The target is a GNAT-family acetyltransferase from Eubacteriales, possibly a single domain of a larger protein. Its binding site is a mostly helical surface with an acidic stretch beside an aromatic and backbone-rich patch.

Target sequence: MNIERNGLTWEIFDSIRRYADMQIYEKTDIIEALKNTLYSVVIYDRKKPVAIGRIVGDGRIAFFIKDVVVHPDYRNKHVGTMVVNELLDYIESCCCENPYIGLMAMPHTEEFYEKFGFIARPTERYGAGMICLNRRKV

Starting nanobody: QVQLVETGGGLVQPGGSLRLSCTASGFTSGIFTMTWYRQAPGKQRELVAVIRLKRGYTNYTDSVRGRFTISRDNTKNMVYLQMNSLKPEDTAVYYCNVADGDSWGQGTQVTVSS

In silico complex, binder last:
Amino acid sequence: MNIERNGLTWEIFDSIRRYADMQIYEKTDIIEALKNTLYSVVIYDRKKPVAIGRIVGDGRIAFFIKDVVVHPDYRNKHVGTMVVNELLDYIESCCCENPYIGLMAMPHTEEFYEKFGFIARPTERYGAGMICLNRRKV
Amino acid sequence: QVQLVETGGGLVQPGGSLRLSCTASGFTSGIFTMTWYRQAPGKQRELVAVIRLKRGYTNYTDSVRGRFTISRDNTKNMVYLQMNSLKPEDTAVYYCNVADGDSWGQGTQVTVSS
């Protein structure tokens, strides 16, 4: 398999999320989001994109990992590990001494991320992660 | 296939210290992350400490931060967990693993009791 850095396009983003049955965004929103993406990874099996991941953040202090998506047929083939290792390697190449690195894990993926040293919150020192979902379509 | 061996556990009094060792063998690709976990009786396995091997970045769960230190021997594929100021709540079987690990080692028992 081959790794492409900073090569995530709206077509690949949209395609792989559809294969994984994830929420779909409009083309123009994807394009704008990718312009503001700090770093991205695409994993290829030959010419087929089979996994993606990206980072949003300031490039020094704060990094948020987004859109770690693996094509369903490539699950349990260590492809997700390749993505996360590449994203963390990038962060570690440019971060300050004590960076803030976070993500929101999908249900039942927490153990996968713990293998890389992510700590599920809440803890005694840190409160829960917080999200605000505004689904206005009803 | 990756084999994981944990050593260095034992019985110690509260406030004492232990140093655990982890070796990983049987891999065909590079190892990027090594992680210590622990599992107390009747509880889920929980993360304790992690080291990213390329640049040496570390992280710890809150309950051990400042007391435990994860480190790597620069000349060996060995990772250590130095455990200081041990408390009864640190009593557990300690395991190490890698991000691509499909199985667990036997672990090493740490018991903190007066």
């Amino acid at each position: 398999m081959n790794i492409e850095r900073n090569g995530l396009t709206w077509e690949i983003f949209d395609s792989i999320r559809r294969y994984a049955d994830m929420q779909i965004y409009e083309k123009t929103d994807i394009i704008e989001a990718l312009k503001n993406t700090l770093y991205s990874v695409v994993i290829y099996d030959r010419k087929k994109p089979v996994a993606i991941g990206r980072i949003v953040g300031d490039g020094r202090i704060a990094f948020f990992i987004k859109d770690v998506v693996v094509h369903p047929d490539y699950r349990n083939k260590h492809v997700g590990t390749m993505v996360v290792n590449e994203l963390l390697d990038y962060i570690e190449s440019c971060c300050c001494e004590n960076p803030y690195i976070g993500l929101m894990a999908m249900p039942h993926t927490e153990e996968f991320y713990e293998k890389f040293g992510f700590i599920a919150r809440p803890t005694e020192r840190y409160g829960a992660g917080m999200i605000c979902l505004n689904r206005r379509k009803v | 296939q990756v084999q994981l061996v944990e050593t260095g556990g034992g019985l110690v009094q509260p406030g004492g210290s232990l140093r655990l060792s982890c070796t990983a063998s049987g891999f065909t690709s590079g190892i990027f992350t090594m992680t210590w976990y622990r599992q107390a009786p009747g509880k889920q396995r929980e993360l304790v400490a992690v080291i990213r091997l390329k640049r040496g970045y570390t992280n710890y769960t809150d309950s051990v931060r400042g007391r435990f230190t994860i480190s790597r021997d620069n000349t060996k594929n060995m990772v250590y967990l130095q455990m200081n100021s041990l408390k009864p709540e640190d009593t557990a079987v300690y395991y190490c693993n890698v991000a691509d690990g499909d199985s667990w080692g036997q672990g090493t028992q740490v018991t903190v009791s007066s």

Residues are numbered sequentially along each chain, not by an antibody scheme. Initially, the binder's CDR2 faces target Asn85, Asp89 and Glu92, CDR1 reaches Asn85, Lys115 and Phe116, and CDR3 lies near His78 and Thr81.

Every structure and binding verdict here comes from computation, not experiment. Each variant carries replacements in the binder and is compared with the reference, the best design so far.

## Variant 1: CDR2

What does R52P/Y57L do?

Prediction: It weakens binding. In the reference, binder Arg52 hydrogen-bonds to target Asn85, rests against Leu88 and forms a salt bridge with Glu92, while binder Tyr57 hydrogen-bonds to the Glu92 backbone. Proline and leucine side chains can make none of these polar links, and the model finds no reliable pose.

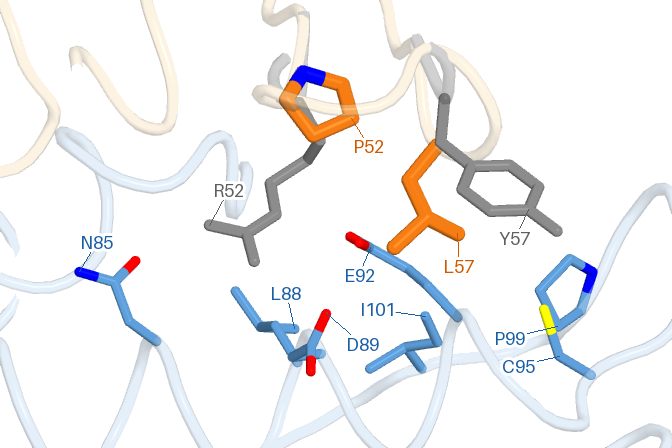
R52P/Y57L laid onto the reference pose near target Asn85, Leu88 and Glu92, with old side chains gray, new ones orange and target residues blue. Only one of the repeated predictions is pictured each time, with dashes for its possible hydrogen bonds; only those that persist from model to model count as bonds in the text.

## Variant 2: CDR3

Can an amide stand in for an acid, as in D100N?

Prediction: The variant is less likely to bind. Binder Asp100 hydrogen-bonds to target His78 and Thr81; with asparagine, the placement becomes uncertain. The side chains are similar in size, so the charge or the hydrogen-bond-accepting oxygens probably matter.

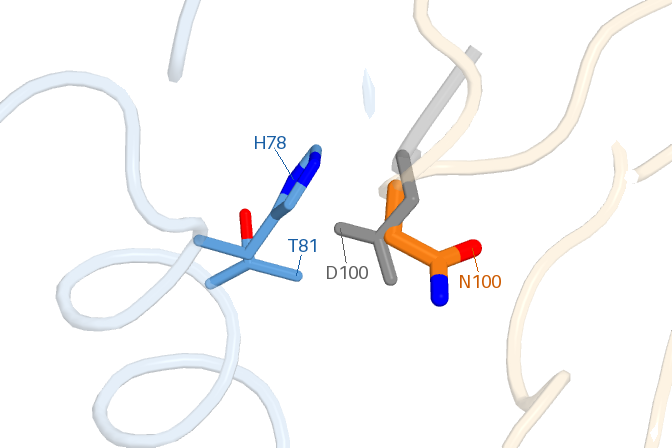
D100N beside target His78 and Thr81.

## Variant 3: CDR2 and CDR3

How does R52Q/D102W fare?

Prediction: It comes out behind, with no dependable pose. Glutamine cannot reproduce binder Arg52's salt bridge to target Glu92, and tryptophan adds bulk where binder Asp102 only grazes target His78. Either could be responsible.

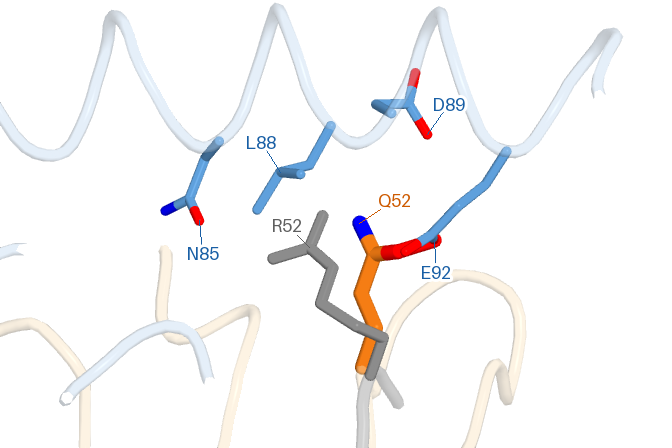
R52Q with target Asn85, Leu88, Asp89 and Glu92.

## Variant 4: CDR2

What follows from exchanging positive side chains in R55K?

Prediction: Affinity is expected to fall. Binder Arg55 lies against target Glu92 and Ser93, whereas the lysine variant cannot be placed with confidence. Charge alone seems insufficient, and arginine's broad, flat tip may cover this surface better.

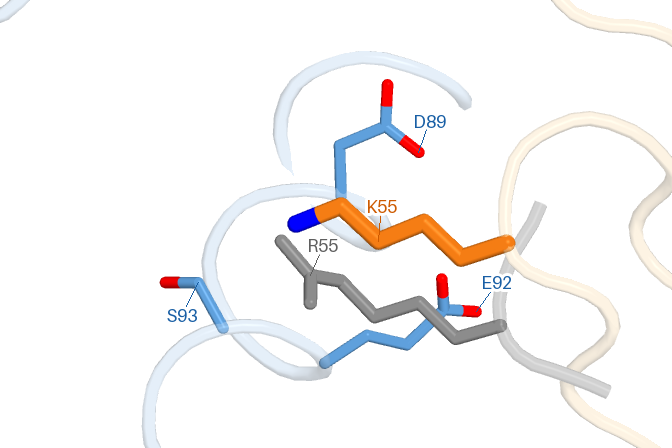
R55K near target Asp89, Glu92 and Ser93.

## Variant 5: CDR2

What happens with the acidic pair R52D/Y57D?

Prediction: Binding weakens, and no clear pose emerges. Binder Arg52 and Tyr57 both contact target Glu92. Short, negative aspartates probably lose that reach and are repelled by the acidic helix.

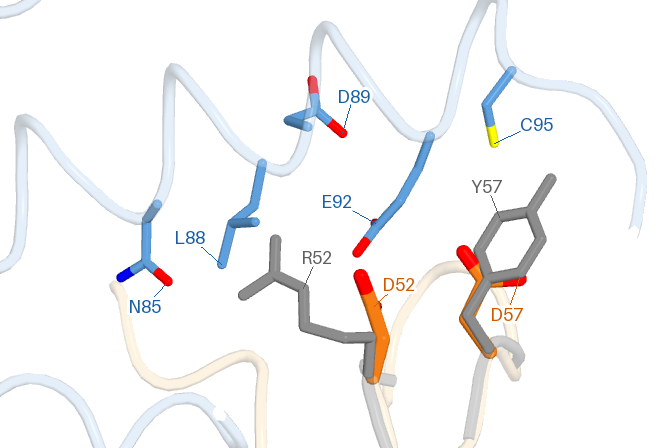
R52D/Y57D laid onto the reference pose near target Asp89, Glu92 and Cys95.

## Variant 6: CDR1 and CDR2

Where does T33M/K54Y rank?

Prediction: Behind the reference, with its position unresolved. Binder Thr33 sits against target Phe116, and binder Lys54 forms a salt bridge with target Asp89. Methionine may crowd the first spot and tyrosine gives up the charge pair, but their effects cannot be separated.

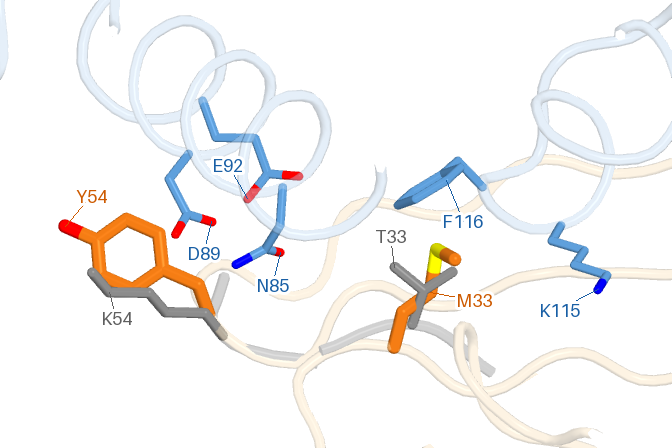
T33M/K54Y with target Asp89, Lys115 and Phe116.

## Variant 7: CDR2 and CDR3

How does adding positive charge through Y57K/G101R play out?

Prediction: The variant is less likely to bind. Lysine removes the binder's Tyr57 ring from target Glu92 and Cys95, while arginine replaces a flexible binder glycine at the edge of target Lys115, where like charges might repel. Without a trustworthy pose, the cause stays open.

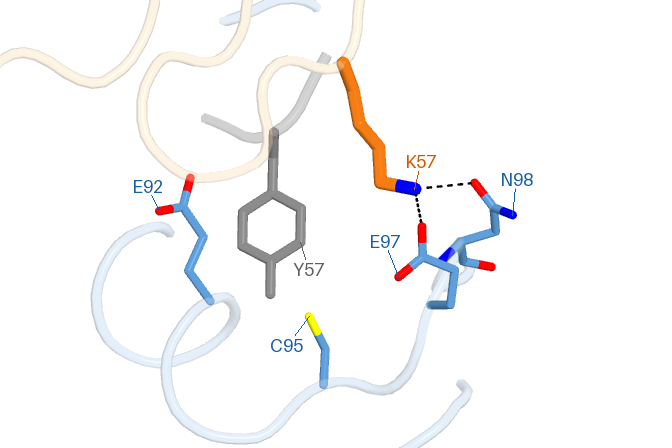
Y57K near target Glu92, Cys95 and Glu97.

## Variant 8: CDR2

What is the effect of Y57N/N59R?

Prediction: Binding is about unchanged. Binder Asn57 still touches target Glu92 but loses tyrosine's backbone hydrogen bond and its contact with Cys95. Binder Arg59 hydrogen-bonds to the backbone of target Gly117, which Asn59 only skims, and binder Arg65 is no longer close to the like-charged target Arg125. Gains and losses may cancel, and the starting design remains the reference.

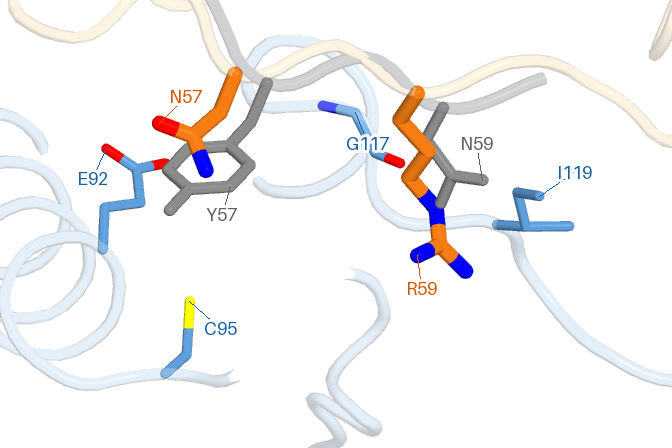
Y57N/N59R with target Glu92, Cys95, Gly117 and Ile119.

## Variant 9: CDR2 and CDR3

What comes of Y57R/A99G?

Prediction: Reduced affinity is expected, and the pose is uncertain. Arginine replaces binder Tyr57 beside target Glu92, a plausible charge match, while glycine removes the binder's Ala99 methyl group from target Phe116. This pair alone cannot show which replacement is costly.

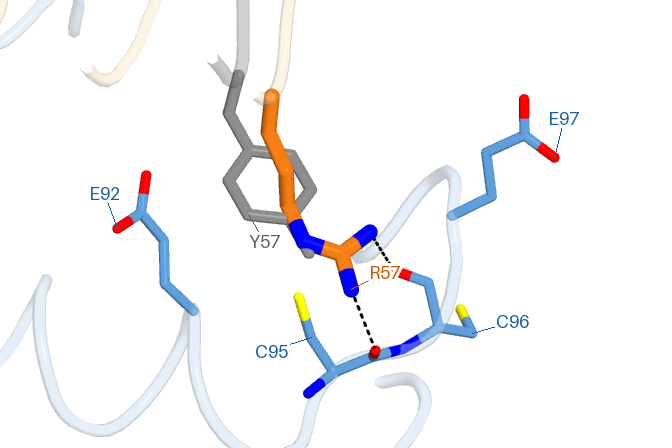
Y57R near target Glu92, Cys95 and Glu97.

## Variant 10: CDR2

How do the rings of K54H/R55Y compare?

Prediction: They strengthen binding. Binder His54 hydrogen-bonds to target Asp89 in place of lysine's salt bridge, and binder Tyr55 lies against target Glu92 and Ser93 as arginine did. The rings may fit the helix more snugly.

Elsewhere, binder Phe32 reaches target Asp89, binder Val50 meets target Phe116, and binder Asn59 hydrogen-bonds to the target's Gly117 backbone, although binder Asp100 loses its hydrogen bond to target Thr81. Both replacements are carried into the new reference.

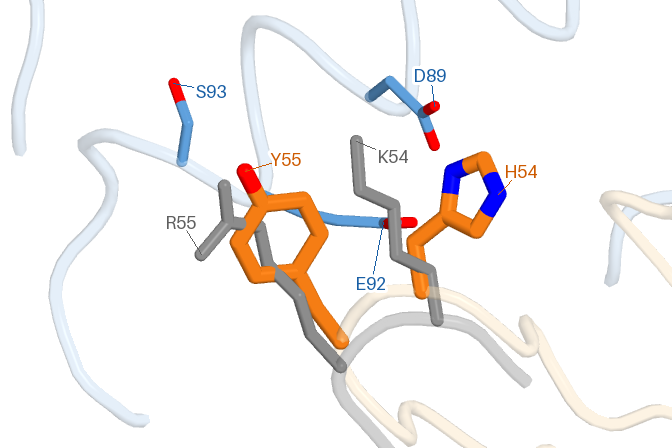
K54H/R55Y against target Asp89, Glu92 and Ser93.

## Variant 11: CDR2

What does Y57R/N59T do to this reference?

Prediction: The variant comes out ahead, and both replacements are kept. Binder Tyr57 now only leans on target Glu92 and Cys95, whereas Arg57 forms a salt bridge with Glu92 and hydrogen-bonds to the Phe116 backbone. Binder Thr59 retains the hydrogen bond to target Gly117 and fits closely against Gly117 and Ile119, plausibly helped by its methyl group. Y57R also appears in variant 9, so its partner replacement or the surrounding sequence apparently matters.

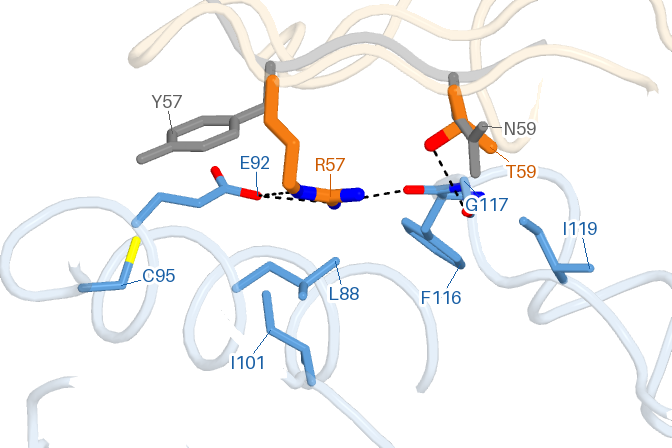
Y57R/N59T with target Glu92, Phe116, Gly117 and Ile119.

## Variant 12: CDR3

What does A99G do on its own?

Prediction: It weakens binding. Binder Gly99 makes a backbone hydrogen bond to target Lys115 but gives up alanine's contact with Phe116. Binder Val50 also loses Phe116, and binder Asp100 sits less closely against target His78 and Thr81. The methyl group may both fill space and steady the loop, which could help explain variant 9.

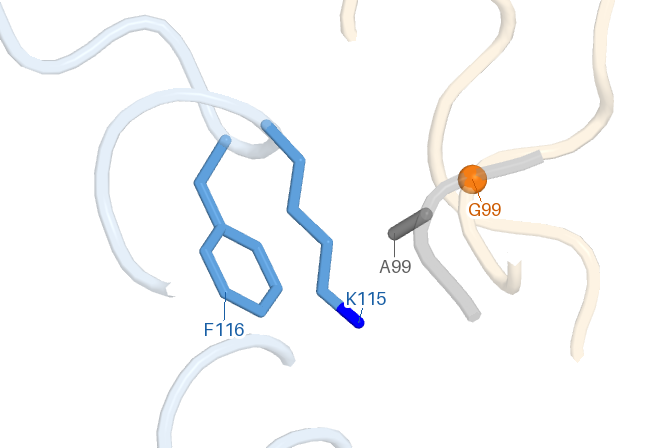
A99G beside target Lys115 and Phe116.

## Variant 13: CDR2 and CDR3

How does Y55H/D102Y compare?

Prediction: It falls far behind, and the model cannot settle on a pose. Binder Tyr55 spans target Asp89, Glu92 and Ser93, which the smaller histidine may cover poorly. Tyrosine also replaces binder Asp102 on the fringe of target His78, so the loss may come from either site.

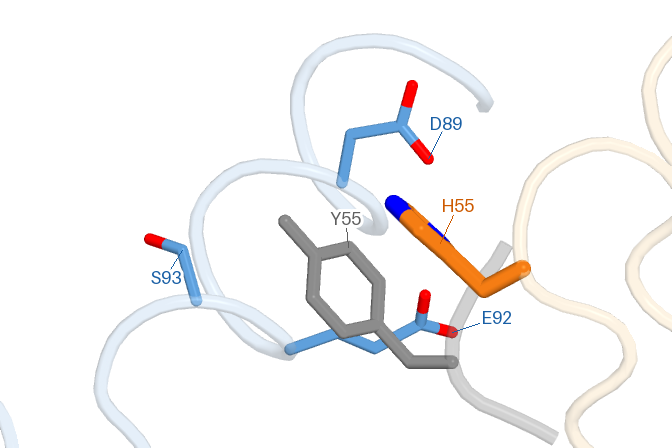
Y55H near target Asp89, Glu92 and Ser93.

## Variant 14: CDR1 and CDR3

What changes with F32Y/D100E?

Prediction: Affinity stays roughly level, and the reference stands. Binder Tyr32 keeps phenylalanine's contacts with target Asn85 and Asp89 and adds a hydrogen bond to Glu86. The longer binder Glu100 stays against target Thr81 but hydrogen-bonds to Asn85 instead of His78. Unlike Asn100, it preserves the negative charge, which may be why it is tolerated.

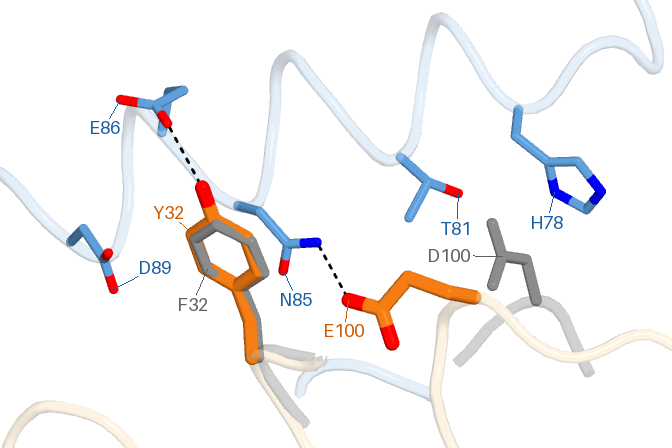
F32Y/D100E with target His78, Thr81, Asn85, Glu86 and Asp89.

## Variant 15: CDR2

What results from R52V/Y55R?

Prediction: The variant is much less likely to bind and has no convincing pose. In the reference, binder Arg52 hydrogen-bonds to target Asn85 and forms salt bridges with Asp89 and Glu92, all impossible for valine's side chain. Restoring binder Arg55 removes the tyrosine ring and apparently cannot supply that charge from a different position.

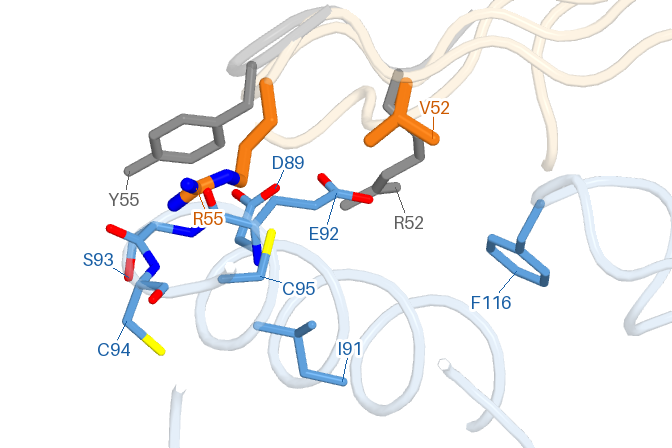
R52V/Y55R laid onto the reference pose near target Asp89, Glu92 and Ser93.

## Variant 16: CDR2

How does the hydrophobic pair R52F/Y55I fare?

Prediction: A large drop in affinity is expected, with no credible placement. Phenylalanine might touch target Leu88 as binder Arg52 does, but cannot pair with the nearby acids. Isoleucine lacks the flat face that binder Tyr55 offers target Glu92 and Ser93. This polar surface probably needs more than hydrophobic bulk.

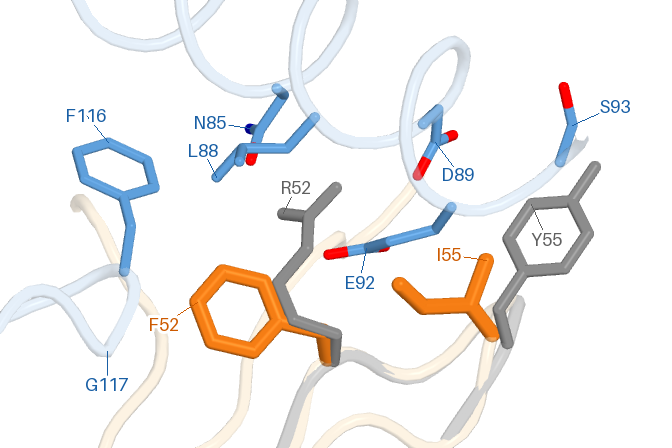
R52F/Y55I laid onto the reference pose near target Asn85, Leu88, Asp89 and Glu92.

## Variant 17: CDR1

What is the effect of T35Q?

Prediction: It strengthens binding and is kept. Binder Thr35 hydrogen-bonds to the target's Lys115 backbone in the starting design, but hardly reaches that residue in the current reference. Glutamine restores the bond, probably through its extra length. Binder Thr33 also regains contact with target Phe116, and binder Val50 meets target Lys115.

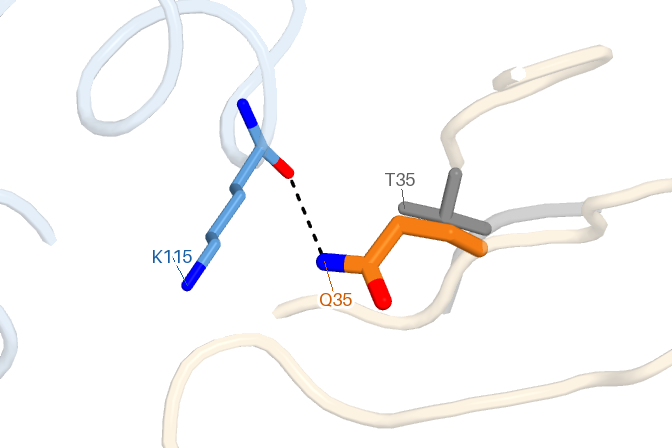
T35Q beside target Lys115.

## What the target favors

The best design overall is variant 17, which carries T35Q/K54H/R55Y/Y57R/N59T. It comes out far ahead of the start in the prediction, with a confidently modelled interface.

Final nanobody: QVQLVETGGGLVQPGGSLRLSCTASGFTSGIFTMQWYRQAPGKQRELVAVIRLHYGRTTYTDSVRGRFTISRDNTKNMVYLQMNSLKPEDTAVYYCNVADGDSWGQGTQVTVSS

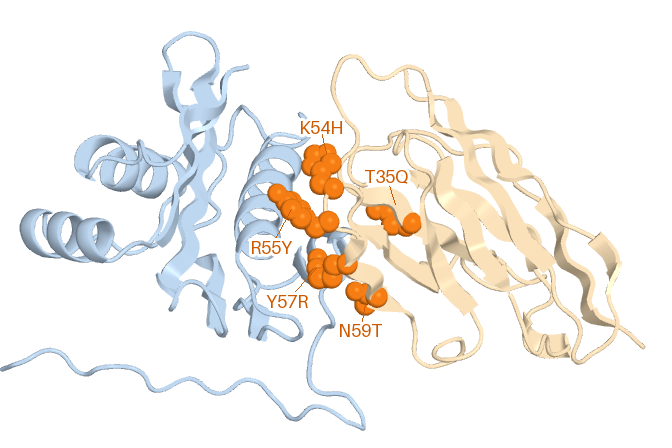
The final complex, with the target pale blue, the binder pale orange and side chains that differ from the start as orange spheres.

Against the target's Asn85, Asp89 and Glu92, the predictions favor arginine at binder position 52, supported by a hydrogen-bonding His54, a broad Tyr55 and a positive Arg57. Every variant lacking Arg52 falls behind, although each also carries another replacement. The gains at 54, 55, 57 and 59 likewise come in pairs, so individual credit is uncertain.

Along target Lys115 to Ile119, the predictions favor polar side chains that reach the backbone, binder Gln35 and Thr59, with the compact Thr33, Val50 and Ala99 around target Phe116. Near target Thr81, they favor an acid at binder position 100.

The clearest replacements to avoid, by the model, are those that fall behind on their own: lysine at 55, glycine at 99 and asparagine at 100. Paired results also argue against uncharged or acidic residues at 52 and large aromatics at 102.